The starting design was a 120-residue nanobody directed at a MerR-like helix-turn-helix DNA-binding domain, and it had no clearly defined way of sitting on that target. All structures and outcomes here were computed, not measured. Residues are numbered sequentially along each chain, not by an antibody scheme.

Target: MEKLMTIQEVADYLRLSIPTLNKWRSAGGGPIFIKLGGSVRYRESDVVDFVNGVSSYVRETNDDAVKA

Starting nanobody: EVQLVESGGGLVQAGGSLRLSCAASGFTISRTIGYWYRQAPGKEREWVAAIFGNGQTVYADSVKGRFTISRDNSKNTVYLQMNSLKPEDTAVYYCNVLKSKSIGEPTDYWGQGTQVTVSS

Structure prediction before any mutation:
């Protein structure tokens, strides 16, 4: 199973504040996230992909990034 | 060898503009996150702006609308265009680049900082 990161872990890794990550989730433009029972989690691979600018990250990272 | 070299700081009157440069050598910045931070006298270091590998930019509320972060991949350089400068923008400005191959192996590089002083 791929490990999931909390928002605090992602904030520490990206050197950003949690409010900034929250704004990104609302406006788009942050790492792809997962909702698990109301909690926000991030796959490590999605965070690394976001850092590296791989694929179409920019397009649909807000509510449209909900796991299909 | 990886280096970040900042330039463009100095003295400027309030309302003026400065353009900071952060030139990278030893790696390609087109696939990294570029950051600008600043530390004002008597304050903790604060994040100013970021530009991501895909070109997406974000700004702190305190500089939004006045500062613009950009990247020129052909020159391997990150810029911070600072307009409408205020005395409270006075700080040492730091360039930071995050390079990561995996979550367990983050590598970040820091410049030495460049002083920006905005006189009233």

## Mutant 1: positions 31 and 98

With aspartate in place of Arg31 in CDR1 and phenylalanine in place of Leu98 in CDR3, predicted binding was greatly improved. A defined complex appeared, with Asp31 against the target's Asn52 and Phe98 against its Tyr13, Arg15 and Val51. An aromatic ring plausibly suited that mix of flat and aliphatic surfaces, though neither change was tested alone. This mutant became the parent.

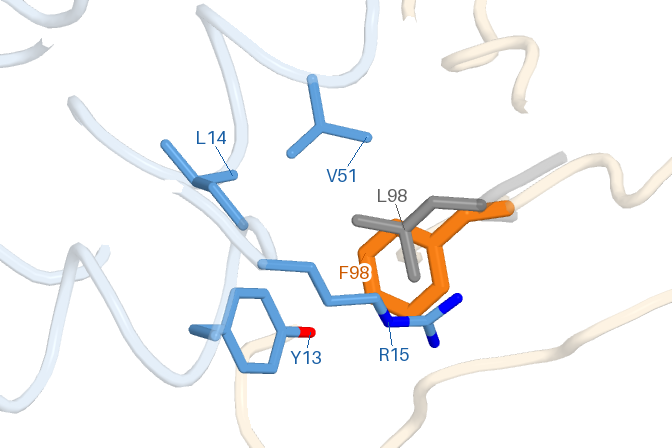
Phenylalanine (orange) in place of Leu98 (gray), with target Tyr13, Leu14, Arg15 and Val51 in blue. Each close-up shows one of several predicted models, with close polar atoms joined by dashes; the description keeps to bonds found in a majority of the models.

## Mutant 2: positions 32 and 100

Serine in place of Thr32 in CDR1, with arginine in place of Ser100 in CDR3, scored far below the parent. Thr32 had only grazed the target's Val51, whereas Ser100 had lain against target Tyr13 and Val51, hydrogen-bonding to the tyrosine and, through its backbone, to Asn52. The mutant could not be placed reliably, perhaps because arginine was too long for that niche.

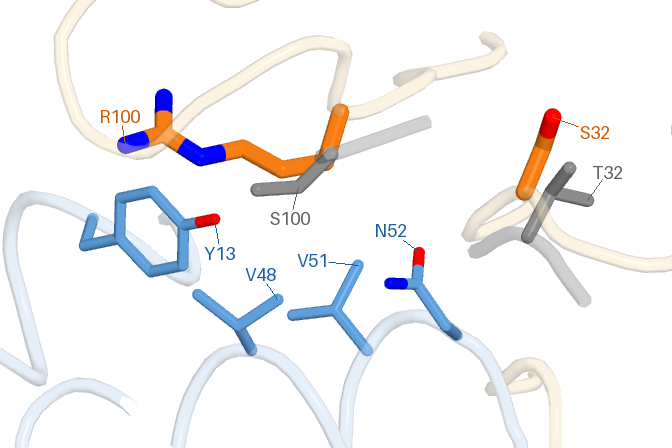
Arginine in place of Ser100 and serine in place of Thr32, near target Tyr13, Val48, Val51 and Asn52.

## Mutant 3: positions 31 and 54

Predicted affinity was lower with glutamine in place of Asp31 and arginine in place of Asn54 in CDR2. Gln31 still touched the target's Asn52, but Arg54 gave up a hydrogen bond to target Ser56 for one to the Gly30 backbone. The nanobody's Gln56 switched its bond from target Gly30 to Gly29, and its Pro106 left target Tyr13. The cost could not be assigned to either change.

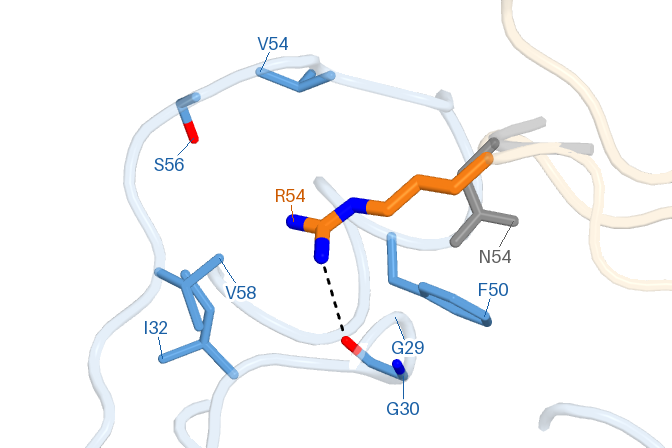
Arginine in place of Asn54, near target Gly29, Gly30 and Ser56.

## Mutant 4: position 100

Alanine in place of Ser100 was predicted to diminish binding sharply. The backbone bond to the target's Asn52 survived, but the hydrogen bond to its Tyr13 and the packing against Tyr13 and Val51 did not. The nanobody's Ser102 and Pro106 also lost hold of that tyrosine, suggesting that the serine hydroxyl helped seat this whole stretch of CDR3.

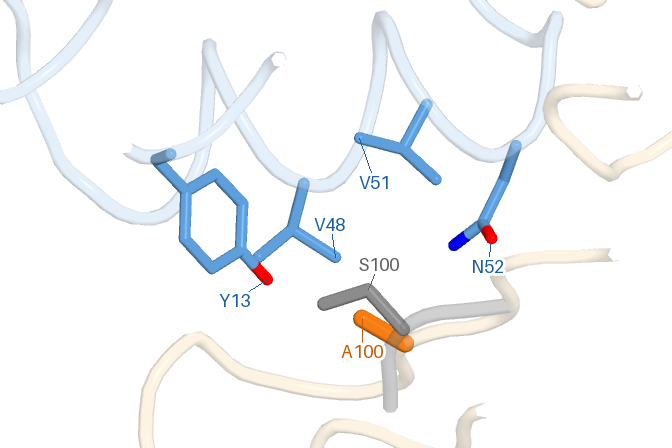
Alanine in place of Ser100, near target Tyr13, Val48, Val51 and Asn52.

## Mutant 5: positions 54 and 100

Aspartate in place of Asn54, together with arginine in place of Ser100, had a strongly negative predicted effect. The parent's residues had hydrogen-bonded to the target's Ser56 and Tyr13, respectively, and without them no credible complex emerged. Arg100, shared with mutant 2, was the likelier cause.

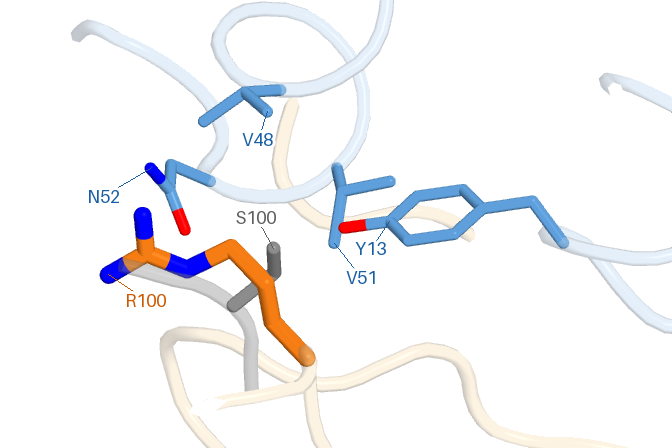
Arginine in place of Ser100, near target Tyr13, Val48, Val51 and Asn52.

## Mutant 6: position 32

On its own, serine in place of Thr32 scored above the parent and was carried forward. Both residues merely brushed the target's Val51, so the contacts did not explain the gain. The result did point to Arg100 as the liability in mutant 2.

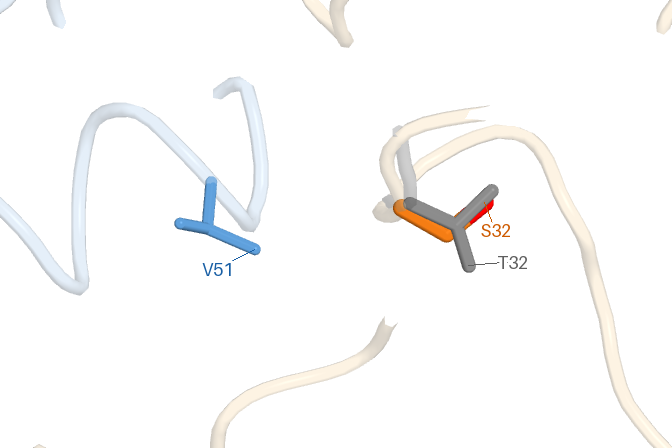
Serine in place of Thr32, beside target Val51.

## Mutant 7: positions 98 and 103

Predicted binding was much reduced by tryptophan in place of Phe98 and valine in place of Ile103, both in CDR3. Ile103 had covered a largely hydrophobic target patch of Met5, Tyr13, Glu44, Val47 and Val48, with a backbone hydrogen bond to Tyr13. Valine may have underfilled it, or tryptophan may have crowded the site of Phe98; the mutant's placement was too uncertain to tell.

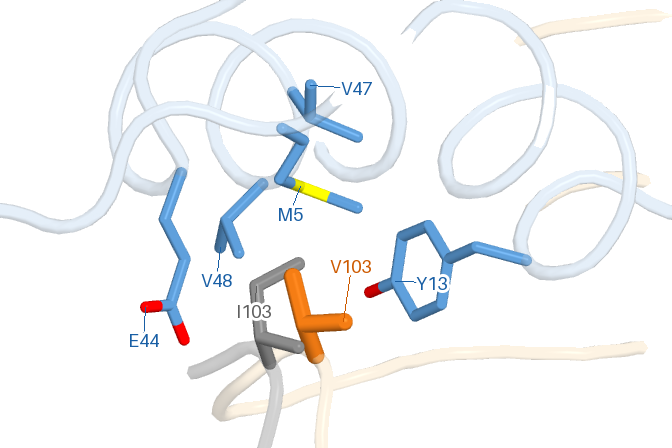
Valine in place of Ile103, among target Met5, Tyr13, Glu44, Val47 and Val48.

## Mutant 8: positions 52 and 53

In CDR2, valine in place of Phe52 and alanine in place of Gly53 gave higher predicted affinity. Val52 lost the target's Leu16 but kept its Trp24 and Phe50. Ala53, like the glycine, skimmed target Phe50, Val51 and Gly53, and now Asn52 as well. The nanobody's Asn54 and Gln56 both gained hydrogen bonds to the target's Gly29 backbone, with Gln56 releasing Gly30 and also bonding to Trp24. Losing the bulky ring may have let CDR2 settle better, although the changes were not separated. Both entered the parent.

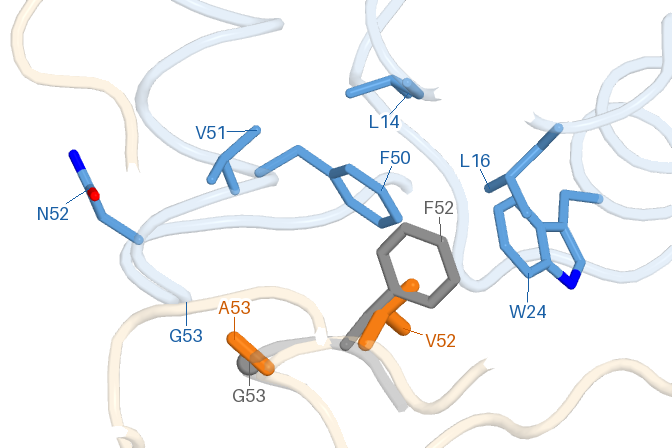
Valine in place of Phe52 and alanine in place of Gly53, near target Leu16, Trp24, Phe50 and Val51.

## Mutant 9: position 98

Tyrosine in place of Phe98 scored well below the parent, by a large margin. The new hydroxyl reached the backbone of the target's Tyr13, and the ring still met Tyr13 and Arg15, but it left Val51. The nanobody's Ser100 lost its packing against target Tyr13 and Val51, and its Gln56 lost the bond to target Trp24. Satisfying the hydroxyl apparently came at the expense of the surrounding fit.

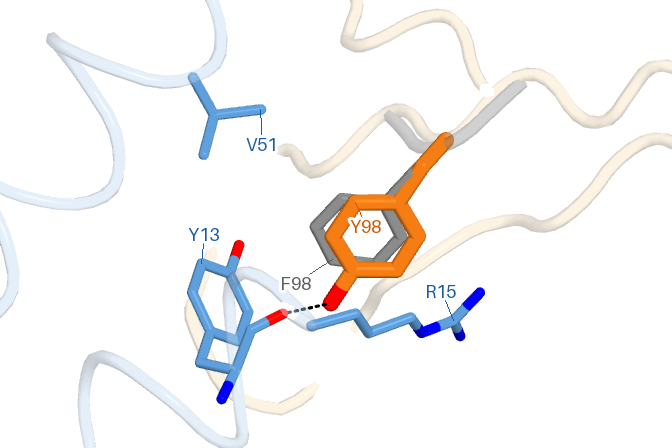
Tyrosine in place of Phe98, near target Tyr13, Arg15 and Val51.

## Mutant 10: position 53

The predicted effect of leucine in place of Ala53 was strongly negative. Alanine had made glancing contact with the target from Phe50 to Gly53, at the end of a helix, while the leucine mutant found no settled position. There was probably room for a methyl group and little more.

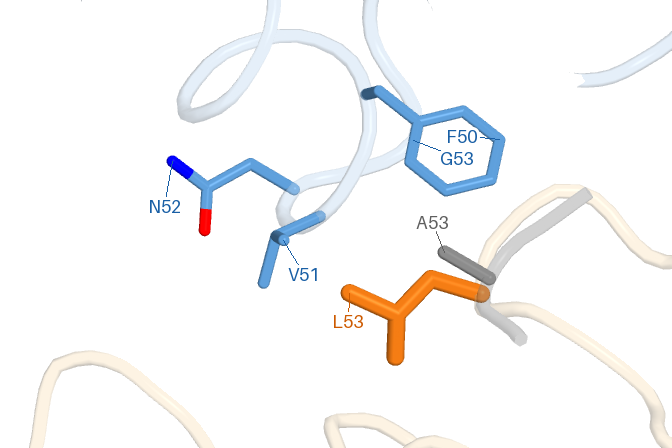
Leucine in place of Ala53, near target Phe50, Val51, Asn52 and Gly53.

## Mutant 11: positions 31 and 96

Asparagine in place of Asp31, with arginine in place of Asn96 in CDR3, was predicted to diminish binding greatly. Asn31 stayed against the target's Asn52. Asn96, however, had hydrogen-bonded to the target's Arg15, and Arg96 now pressed a like charge against it, a plausible source of the loss. The nanobody's Asn54 and Gln56 also let go of target Gly29, Gln56 returning to Gly30, and its Ser100 left target Val51.

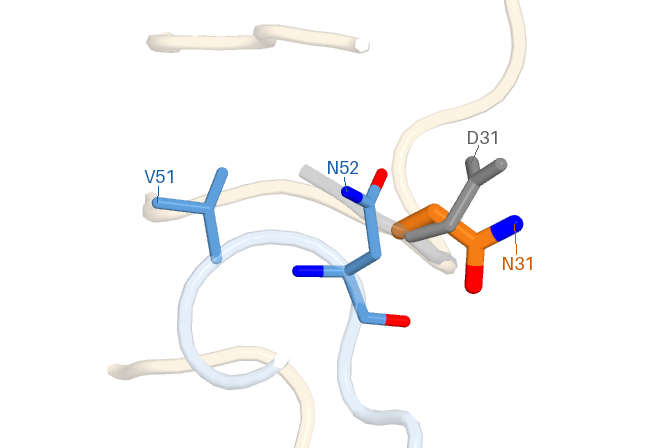
Asparagine in place of Asp31, near target Val51 and Asn52.

## Mutant 12: positions 98 and 100

Predicted affinity was far lower with methionine in place of Phe98 and leucine in place of Ser100. Met98 touched the target's Leu14 instead of Tyr13, Arg15 and Val51. Leu100 kept serine's packing and backbone bond and added target Val48, but could not hydrogen-bond to Tyr13. Extra hydrophobic contact seemingly did not make up for losing both ring and hydroxyl.

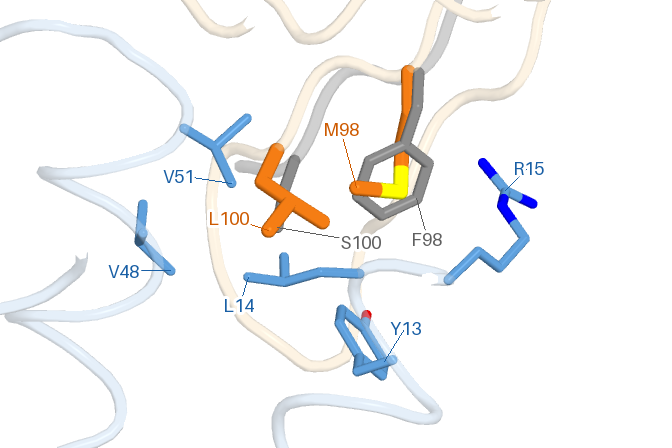
Leucine in place of Ser100 and methionine in place of Phe98, near target Tyr13, Leu14, Arg15, Val48 and Val51.

## Mutant 13: positions 96 and 103

A mutant with tryptophan in place of Asn96 and leucine in place of Ile103 scored far below the parent. It had no dependable binding mode. Tryptophan removed the amide that had bonded to the target's Arg15, while leucine altered the branching against the target's Met5, Tyr13 and Val47. Either could have spoiled the fit.

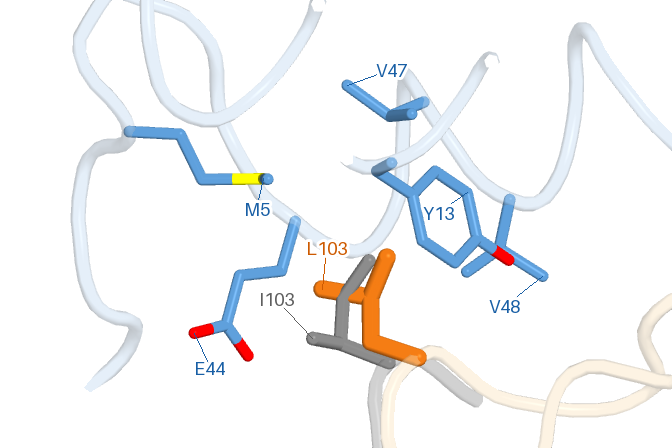
Leucine in place of Ile103, among target Met5, Tyr13, Glu44, Val47 and Val48.

## Mutant 14: positions 98 and 108

With tryptophan in place of Phe98 and asparagine in place of Asp108 in CDR3, predicted binding was severely reduced. Both original residues had engaged the target's Arg15, Phe98 by packing and Asp108 through a salt bridge. Enlarging one and neutralizing the other left the complex undefined, with their shares of the loss unresolved.

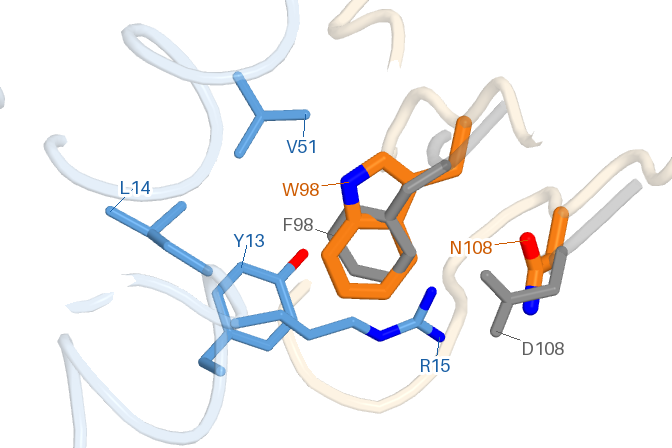
Tryptophan in place of Phe98 and asparagine in place of Asp108, near target Tyr13, Leu14, Arg15 and Val51.

## Mutant 15: positions 33 and 100

Arginine in place of Ile33 in CDR1 and tyrosine in place of Ser100 had a large negative predicted effect. Both original side chains had rested against the target's Val51, and the mutant did not dock convincingly. A charge would be expected to suit that nonpolar surface poorly, and tyrosine carries its hydroxyl much farther out than serine does.

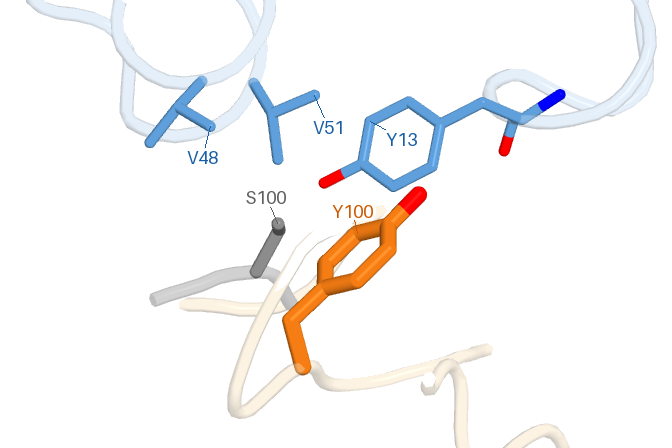
Tyrosine in place of Ser100, near target Tyr13, Val48 and Val51.

## Mutant 16: positions 33 and 99

Valine in place of Ile33, paired with aspartate in place of Lys99 in CDR3, gave much lower predicted affinity. Ile33 had leaned on the target's Val51, which Lys99 only just reached, and the mutant's orientation was unresolved. Shorter packing or the charge reversal may have mattered, but these modest contacts did not explain so large a drop.

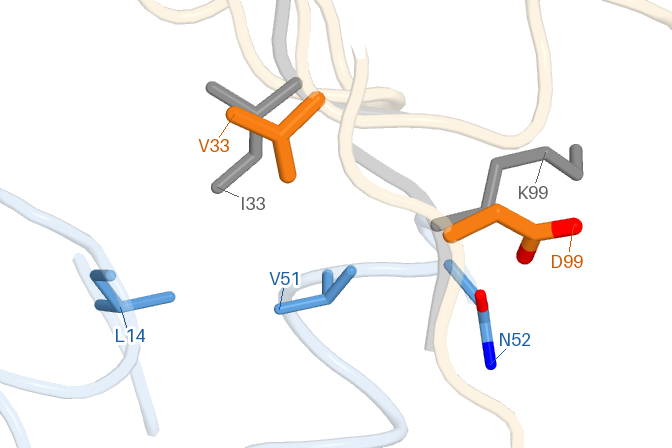
Valine in place of Ile33 and aspartate in place of Lys99, near target Leu14, Val51 and Asn52.

## Mutant 17: positions 31 and 108

Predicted binding was heavily reduced with leucine in place of Asp31 and proline in place of Asp108. No reliable complex remained. Leucine offered a nonpolar group where aspartate had met the target's Asn52, while proline removed the salt bridge to its Arg15 and may also have distorted the base of CDR3.

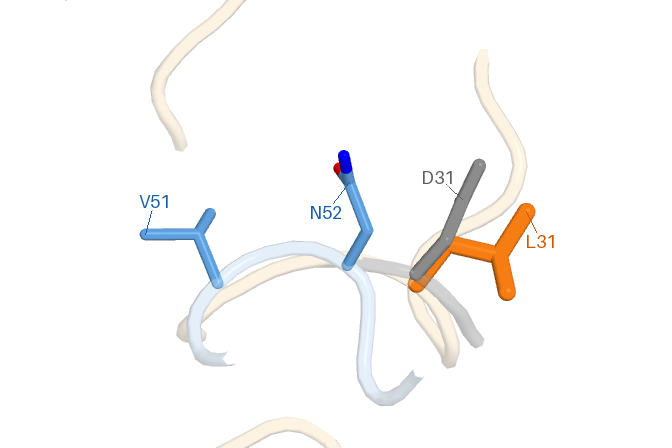
Leucine in place of Asp31, laid onto the parent's pose near target Val51 and Asn52.

## Mutant 18: positions 35 and 56

Valine in place of Tyr35 in CDR1, with isoleucine in place of Gln56 in CDR2, scored far below the parent. Tyr35 had lain along the target's Arg15 and hydrogen-bonded to its Leu14 backbone, while Gln56 had both touched and bonded to target Trp24 and Gly29. Neither aliphatic replacement could make those bonds, which may be why the mutant had no clear seat.

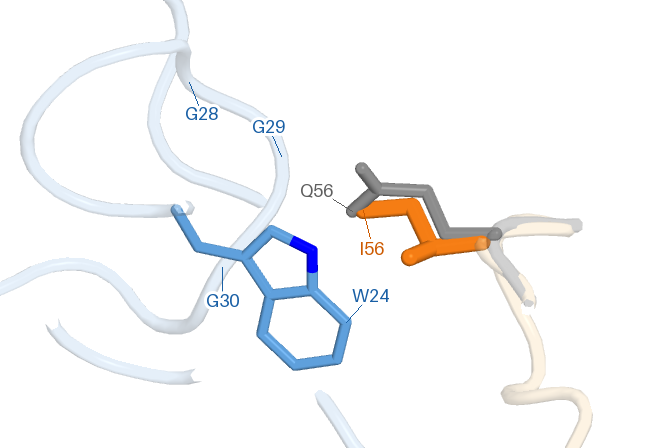
Isoleucine in place of Gln56, laid onto the parent's pose near target Trp24, Gly28, Gly29 and Gly30.

## Mutant 19: position 108

Asparagine in place of Asp108, this time alone, was predicted to diminish binding markedly. The salt bridge to the target's Arg15 disappeared and the nanobody shifted, leaving Asn108 bonded to the backbone of target Gly53. The nanobody's Val52 lost target Trp24, and its Gln56 lost the bonds to Trp24 and Gly29. Since the two side chains are nearly the same size, the charge appeared to be what held the orientation.

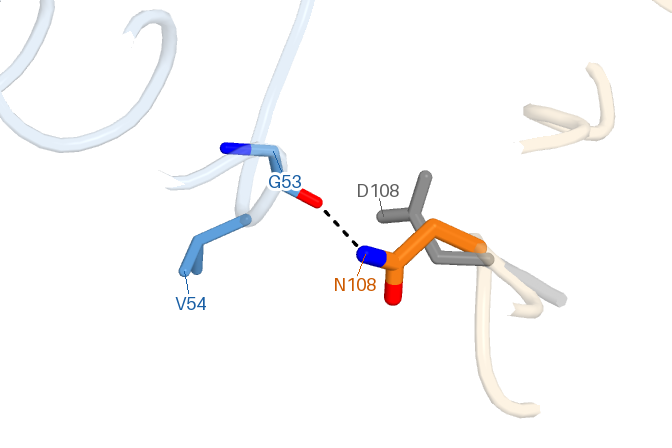
Asparagine in place of Asp108, near target Gly53 and Val54, with the parent laid onto the mutant's pose.

## The final design and what the target favors

The best design was mutant 8, which scored far above the start and had a confidently modelled interface. It carried Asp31, Ser32, Val52, Ala53 and Phe98 as its accumulated changes.

Final nanobody: EVQLVESGGGLVQAGGSLRLSCAASGFTISDSIGYWYRQAPGKEREWVAAIVANGQTVYADSVKGRFTISRDNSKNTVYLQMNSLKPEDTAVYYCNVFKSKSIGEPTDYWGQGTQVTVSS

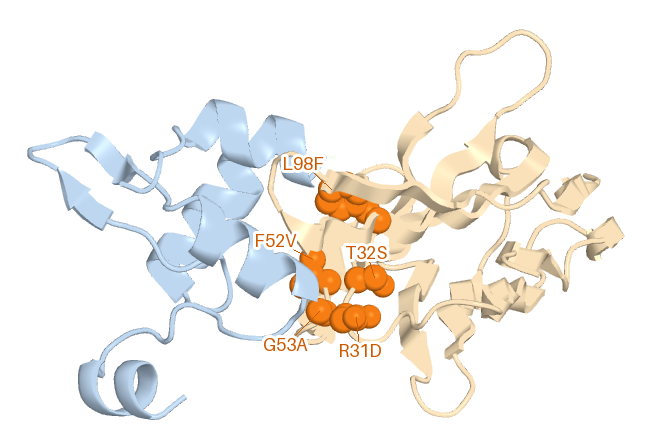
The whole final complex, target pale blue and nanobody pale orange, with side chains that differ from the start as orange spheres.

The predictions favored a CDR3 closely fitted to the target's Tyr13, Arg15 and Val51. Single changes supported a plain phenyl ring at nanobody position 98, a small hydroxyl at 100 and a negative charge at 108. The target's Arg15 was further held by the nanobody's Asn96 and Tyr35, and its Tyr13 by Ser102 and Pro106. The nanobody's Ile103 covered the patch around target Met5 and Val47, and its Ile33 met target Val51, though both were only varied in pairs.

In CDR2, the favored combination was compact Val52 against target Trp24 and Phe50, a small residue at 53, and amides at 54 and 56 to bond with the target's exposed Gly29 backbone. Nanobody Val58 added packing against target Thr20 and Trp24. In CDR1, serine was preferred to threonine at 32, and aspartate at 31 was retained without ever being tested alone.

The predictions argued against bulk at nanobody position 53, an added hydroxyl at 98, and losing the hydroxyl at 100 or the charge at 108. Less certainly, they also disfavored large residues at 100, tryptophan at 98 and a positive charge facing the target's Arg15.